The binder covers a patch of bacterial cytidine deaminase made up of the N-terminal loop, the alanine-rich helix that follows it, and two neighbouring strands with their connecting loop. The binder is a nanobody (VHH). All structures and changes in binding described here are predicted by computation, and none has been measured.

Target sequence: MTDFDKQALLDAASAARGSAYAPYSKFRVGAALLARDGRVFLGANVENAAYGSTICAERVALPAAVVAGARDFVALAVVGDGDGPVTPCGACRQVLFEFCPQLIVLAGGADGSSRRYLLGADLLPDGFGPIRLNEGQ

Starting nanobody: EVQLVESGGGVVQPGGSLRLSCAASGFTFGGYAMYWYRQAAGIERELIASITGAGITHYVDSVKGRFTISRDNSENTMYLQMNSLRAEDTGLYYCATFAAVDDSVKMVWGQGTLVTVSS

Computed backbone of the complex, before any changes:
């Protein structure tokens, strides 16, 4: 596993909240996705009046990384406006799992609190991805 | 081999302006997000601004509207324009980026440039 500066990644995610479009919930979330080559891809939630069309911060960051040619990820920081850690929603867990089941997830709050998770082991146990798809064939 | 060198610090009066520069070498600058941190005496470094490789900027609330981060990828240089400076802006200013170092991905720092805001 690659070592990295956890607080620096949380700081980057926290600052990215400033770019959120969250007029309905008033709850901003920022994300910082770290690739193994050192690039960081930022995201913030983009809400929609049709709430089901809202795009989470993680789902802004990950596609941006993929389009830029990054496929090998180390960690994701996600920081929300409230007190206490904010974890990815289920859809975001699945989207991240596609690329990195071993992803380190740092969940942070505006109060400076944080908690560390492993995506596959802690947030999406027995997750479905390319390996399980091939096994089911 | 990643190196970051800050410059442009100095002494200014409250309400004044300074422009900091961060010269980068040893990596493909244009693909990397860049960060400005500051450190007041006796306090941990704090992130104040960031800019993506594509030029998208983010600021903490305490500097938003007063500071502007920018980059010139052809010169491998990031800038911080600081306006309406206040006494609490006094500190060492560092530029930083994440880089692969040996088997790790670490935040790489410059040496810092001192900004003093005093009347």
């Amino acid at each position: 596993m690659t070592d990295f500066d956890k607080q620096a990644l949380l700081d980057a995610a926290s600052a990215a909240r400033g770019s959120a479009y969250a007029p309905y919930s008033k709850f901003r979330v920022g994300a910082a996705l770290l690739a193994r080559d050192g690039r960081v891809f930022l995201g913030a939630n983009v809400e929609n009046a049709a709430y089901g069309s809202t795009i989470c911060a993680e789902r802004v960051a990950l596609p941006a990384a993929v389009v830029a040619g990054a496929r090998d990820f180390v960690a994701l920081a996600v920081v929300g406006d409230g007190d206490g850690p904010v974890t990815p929603c289920g859809a975001c867990r699945q989207v991240l799992f596609e690329f990195c089941p071993q992803l380190i997830v740092l969940a942070g709050g505006a109060d400076g609190s944080s908690r560390r998770y492993l995506l596959g082991a802690d947030l999406l146990p027995d997750g479905f991805g390319p390996i399980r798809l091939n096994e089911g064939q | 081999e990643v190196q970051l060198v800050e410059s442009g610090g100095g002494v200014v009066q409250p309400g004044g302006s300074l422009r900091l520069s961060c010269a980068a070498s040893g990596f493909t600058f244009g693909g990397y997000a860049m960060y400005w941190y500051r450190q007041a005496a006796g306090i941990e470094r704090e992130l104040i601004a960031s800019i993506t490789g594509a030029g998208i900027t983010h600021y903490v609330d305490s500097v938003k509207g007063r500071f502007t981060i920018s980059r010139d990828n052809s010169e491998n240089t990031m800038y911080l324009q600081m306006n309406s400076l206040r006494a609490e802006d006094t500190g060492l200013y560092y530029c930083a980026t994440f880089a692969a170092v040996d088997d790790s991905v670490k935040m790489v720092w410059g040496q810092g440039t001192l900004v003093t805001v005093s009347s």

Numbering runs sequentially along each chain, without an antibody scheme. At the start, CDR1 lies against target Ala12 and Asp37 to Arg39, and CDR2 meets target Ala15, Ala16, Ser19 and Leu42. CDR3 spans the N-terminal loop, helix and strands. Each mutant is made from, and compared with, the working design, meaning the best so far.

## Mutant 1: A100R, V105I

In CDR3, Ala100 grazes target Arg36 and Asp37, while Val105 rests on target Thr2, Leu34 and Arg36 and shares a backbone hydrogen bond with Asp3. Predicted binding is improved, and this mutant becomes the working design.

Arg100 hydrogen-bonds to the backbone of target Arg36. Ile105 keeps the valine's contacts and adds target Gly38 and a backbone hydrogen bond with Asp5. Either mutation could be responsible. Elsewhere, binder Thr57 gains a backbone hydrogen bond to target Ser19, while binder Phe98 and Met107 lose contact with target Gly38 and Asp5, respectively.

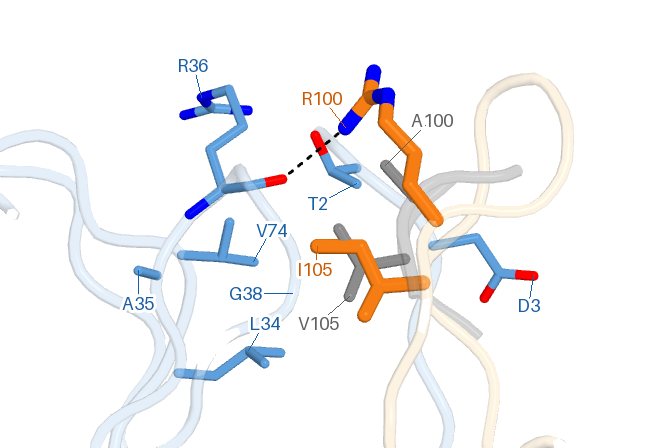
A100R and V105I (old side chains gray, new ones orange) among target residues (blue) including Thr2, Asp3, Leu34, Arg36 and Gly38. In every panel, a dashed line is a polar contact in that particular model; a bond that most other predictions lack is treated as absent in the text.

## Mutant 2: G53D, M107A

Gly53 in CDR2 has no lasting target contact, and Met107 in CDR3 lies against Ala8 of the target helix. The mutant is far inferior by the score. No reliable complex emerges, so new contacts cannot be assigned. Alanine may be too short to cover the helix, although this pair alone cannot separate the mutations.

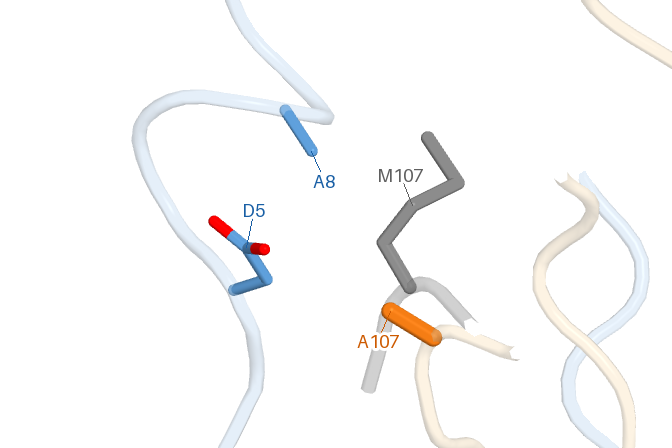
M107A, overlaid on the working design's pose, with target Asp5 and Ala8.

## Mutant 3: G53D, D102G

Neither Gly53 nor CDR3 Asp102 touches the target consistently. Predicted binding is essentially unchanged, and the working design is retained. The new residues also stay clear of the target. Aspartate seems tolerated at position 53, which points to M107A as the likelier problem in mutant 2.

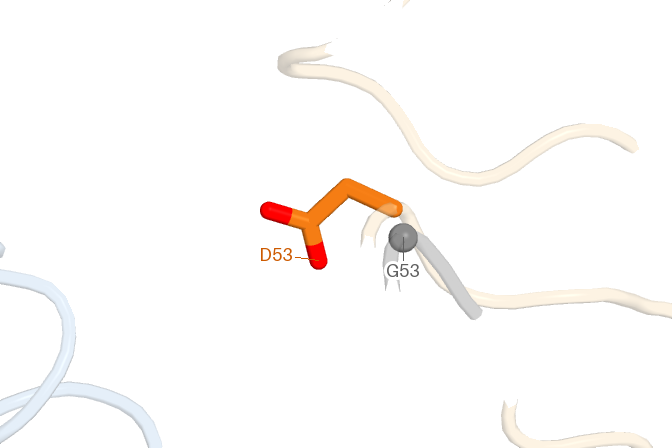
G53D, with no target residue near enough to be drawn.

## Mutant 4: V101I, M107A

Removal of the methionine that covers target Ala8 is now paired with a mutation at CDR3 Val101, which has no stable contact. This mutant comes out far behind in the prediction and cannot be placed with confidence. The loss shared by both M107A mutants suggests that methionine's nonpolar contact with the helix matters.

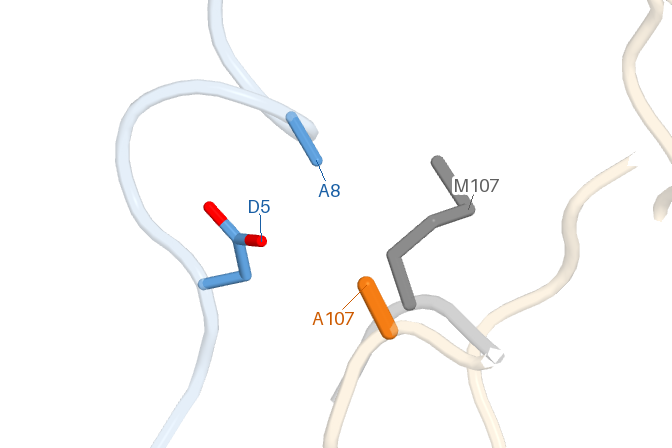
M107A beside target Asp5 and Ala8.

## Mutant 5: F98R, R100F

CDR3 Phe98 sits on target Ala8, Leu9 and Val40, and binder Arg100 bonds to the backbone of target Arg36. With the two exchanged, the modelled interface deteriorates severely, leaving no trustworthy binding mode. The swap would put a charge on a hydrophobic patch and remove a hydrogen-bond donor, and either could be costly.

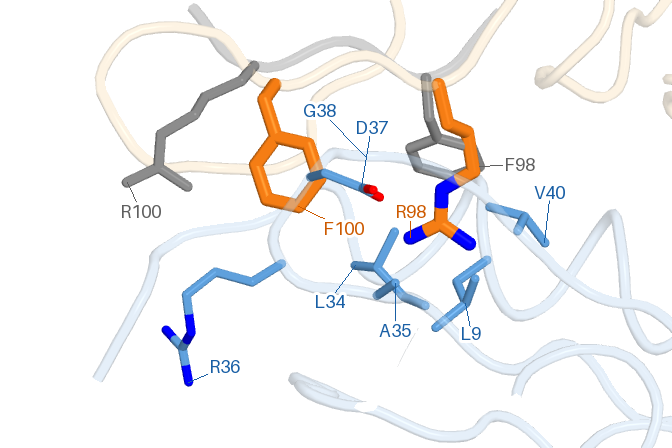
F98R and R100F, overlaid on the working design's pose, near target Leu9, Leu34, Arg36 and Val40.

## Mutant 6: S104Q

Ser104 in CDR3 lies against Asp3 of the target's N-terminal loop. This single mutation greatly reduces predicted binding, and the nanobody's placement becomes uncertain. Glutamine is also polar but longer, so it may crowd the place where CDR3 pairs with the target backbone.

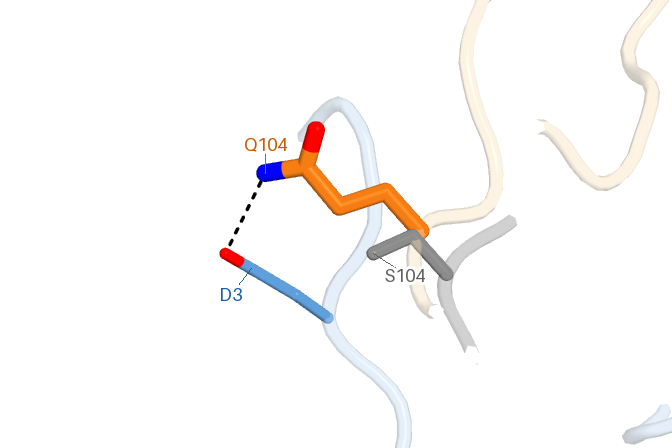
S104Q next to target Asp3.

## Mutant 7: S50N, S104M

CDR2 Ser50 only brushes target Leu42, and binder Ser104 contacts target Asp3. The mutant is expected to be a much weaker binder, with no dependable structure for the complex. The result fits a need for a small residue at position 104, though S50N may contribute.

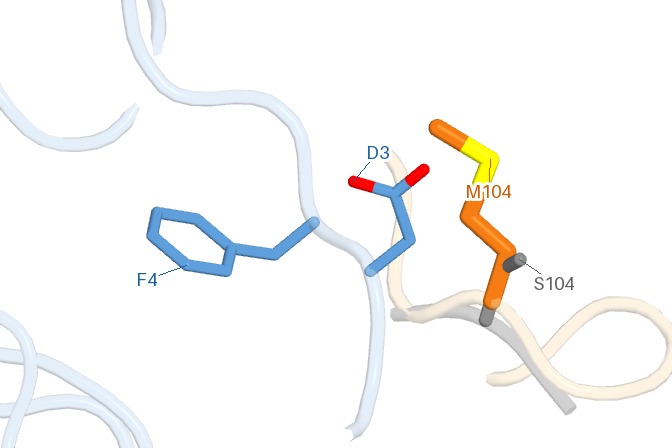
S104M with target Asp3 and Phe4.

## Mutant 8: G53D, T57P

Within CDR2, Gly53 lacks a steady partner, and the backbone of Thr57 hydrogen-bonds to target Ser19. The mutant is superior by the score, and both mutations enter the working design.

Asp53 makes no lasting contact and Pro57 keeps the same bond, so the contacts do not explain the gain. Proline might stiffen the backbone in a useful shape, but it is not tested alone.

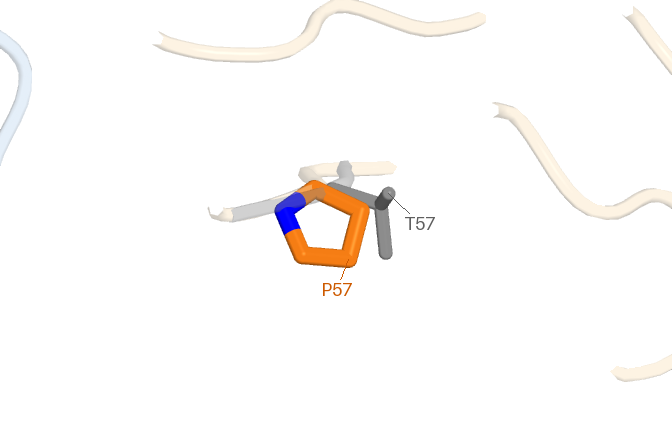
T57P, with no target residue within drawing range.

## Mutant 9: R100K, M107Y

Binder Arg100 donates a hydrogen bond to the backbone of target Arg36, and binder Met107 covers target Ala8. Predicted binding is sharply reduced, and no convincing complex forms. Lysine keeps the charge but may miss the bond, while a rigid tyrosine ring may fit less well than flexible methionine.

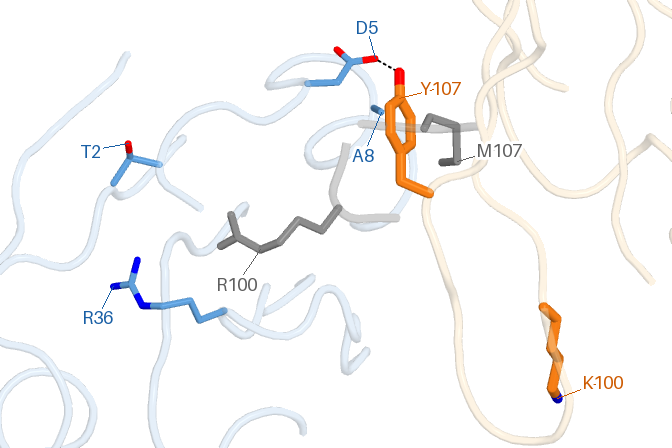
R100K and M107Y with target Thr2, Asp5, Ala8 and Arg36.

## Mutant 10: H58T, M107H

CDR2 His58 lies against target Ala16, Ser19 and Leu42 and hydrogen-bonds to that serine. Binder Met107 meets the same helix at Ala8. In the prediction this pair falls far behind, with its binding geometry unresolved. Threonine may lack the reach of the imidazole ring, and histidine at position 107 may be too polar.

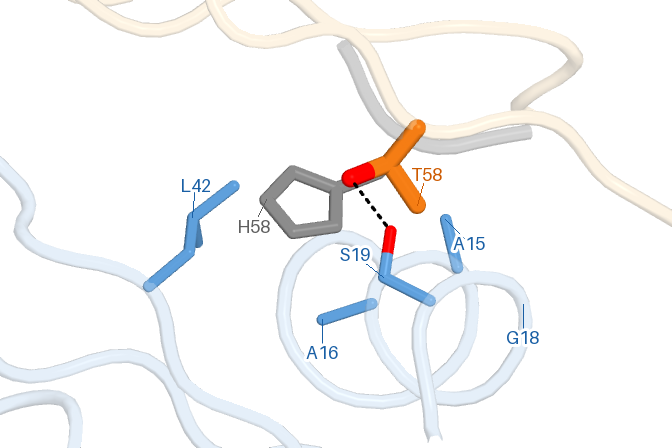
H58T among target Ala15, Ala16, Gly18, Ser19 and Leu42.

## Mutant 11: S50D, I105T

Binder Ser50 skims target Leu42, while binder Ile105 nestles among target Thr2, Leu34, Arg36 and Gly38. A much weaker binder is expected, and its contacts cannot be reliably modelled. Both mutations increase polarity beside a target leucine, where shedding water is probably costly.

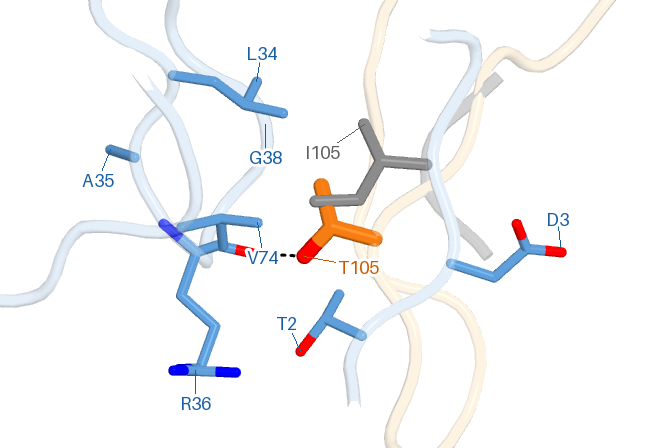
I105T with target residues including Thr2, Leu34, Arg36 and Gly38.

## Mutant 12: G31L

Gly31 in CDR1 makes only marginal contact with target Arg39. Predicted binding is greatly improved, and G31L joins the working design.

Leu31 still only grazes Arg39, and the one new contact lies elsewhere, between binder Ile105 and target Phe4. The gain belongs to this mutation, but local contacts do not account for it. Replacing a flexible glycine may steady CDR1 and adjust how the nanobody sits.

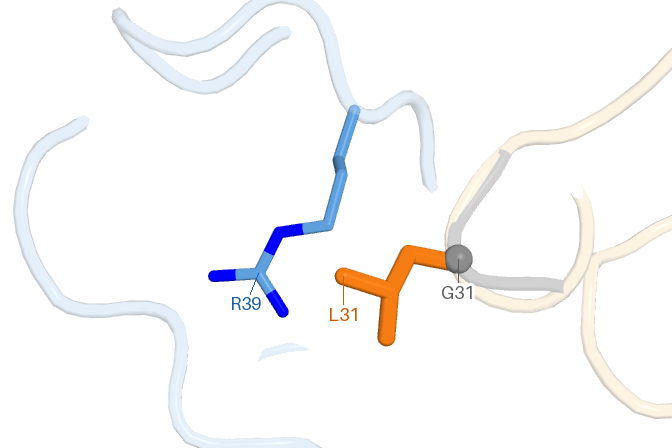
G31L beside target Arg39.

## Mutant 13: A33I, F98Y

CDR1 Ala33 lightly touches target Val40, part of the hydrophobic patch under binder Phe98. The modelled interface deteriorates greatly, and no well-defined complex remains. Isoleucine could crowd this patch, or the tyrosine hydroxyl could be buried without a partner.

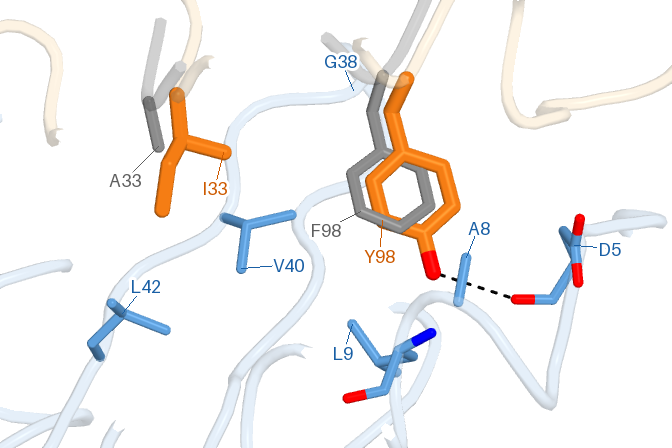
A33I and F98Y near target Ala8, Leu9, Val40 and Leu42.

## Mutant 14: Y32F, I105L

CDR1 Tyr32 rests on target Gly38 and Arg39 and hydrogen-bonds to the Asp37 backbone. Binder Ile105 now contacts target Thr2, Phe4, Leu34 and Arg36. The mutant comes out about level in the prediction and is not carried forward.

Phe32 keeps the ring contacts without the hydrogen bond. Leu105 preserves the isoleucine's contacts and backbone bonds and adds target Gly38. The hydroxyl thus appears dispensable, although opposing effects could cancel.

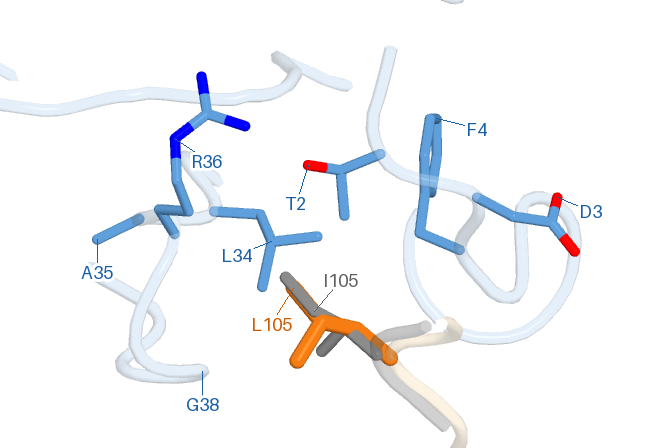
I105L among target Thr2, Phe4, Leu34, Arg36 and Gly38.

## Mutant 15: D103T, I105V

CDR3 Asp103 brushes target Thr2 and Asp3, and binder Ile105, seated between the target's N-terminal loop and Leu34, reverts to valine. By the score, the result is far inferior.

Thr103 remains peripheral. Val105 lacks the contacts with target Thr2 and Phe4 and the backbone bond with Asp5, and binder Arg100 loses its bond to target Arg36. Added packing by binder Tyr32 and Phe98 evidently does not compensate. The smaller valine may anchor CDR3 less firmly, but D103T could share responsibility.

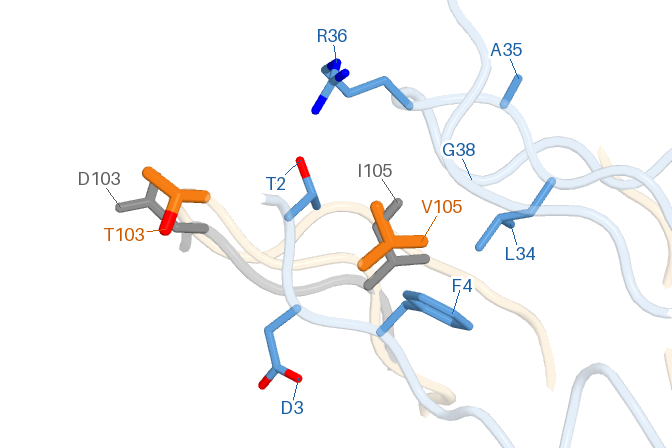
D103T and I105V with target Thr2, Asp3, Phe4, Leu34 and Arg36.

## Mutant 16: Y32L, A33W

Binder Tyr32 lies along target Asp37 to Arg39, and its neighbour Ala33 just reaches target Val40. Predicted binding is heavily reduced, with no credible placement of the nanobody. Tryptophan may be too bulky at position 33, and leucine may be a poor substitute for a flat ring at position 32.

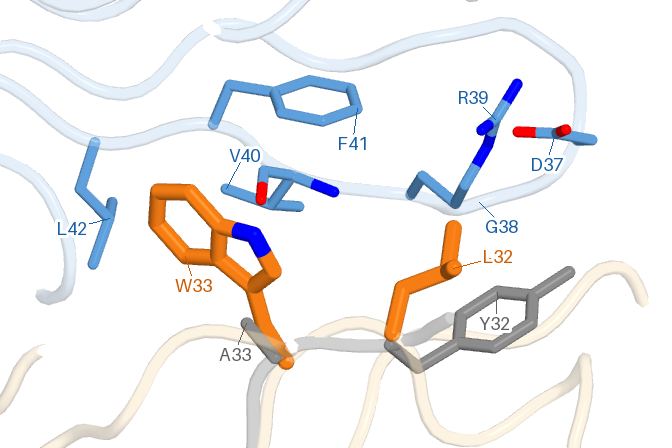
Y32L and A33W, overlaid on the working design's pose, with target Asp37 to Leu42.

## The final design and the target's preferences

The best design overall is mutant 12, which carries G31L, G53D, T57P, A100R and V105I. It is expected to be a much stronger binder than the starting nanobody, and its interface is modelled with confidence.

Final nanobody: EVQLVESGGGVVQPGGSLRLSCAASGFTFGLYAMYWYRQAAGIERELIASITDAGIPHYVDSVKGRFTISRDNSENTMYLQMNSLRAEDTGLYYCATFARVDDSIKMVWGQGTLVTVSS

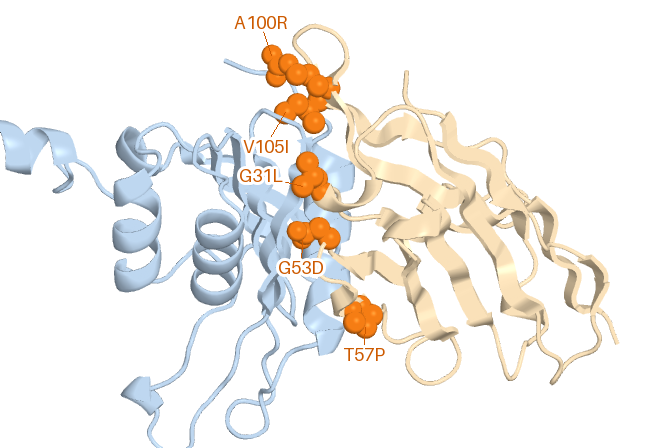
The final complex, with the target pale blue, the binder pale orange and the side chains that differ from the start as orange spheres.

The predictions favor a hydrophobic CDR3 surface edged with hydrogen bonds. Binder Phe98 covers target Ala8, Leu9 and Val40, and binder Met107 also rests on Ala8. Isoleucine or leucine at position 105 fills the space among target Thr2, Phe4, Leu34 and Arg36, while its backbone pairs with target Asp3 and Asp5. At the edges, a small serine at 104 bonds to target Asp3 in the final model, and arginine at 100 reaches the backbone of target Arg36.

Outside CDR3, they favor an aromatic ring at 32, histidine at 58 against target Ser19, and leucine over glycine at 31. Pro57 is favored together with Asp53, for reasons the contacts leave open. The framework also takes part in the final model, though it is untested by mutation: Leu47, Val60 and Lys64 meet the target helix, and Asp61 forms a salt bridge with target Arg28.

The clearest change to avoid is a longer side chain at 104. On the less certain evidence of paired mutations, the predictions also disfavor replacing Met107 or His58, adding polarity at 98 or 105, shrinking residue 105, and enlarging Ala33 or Ser50.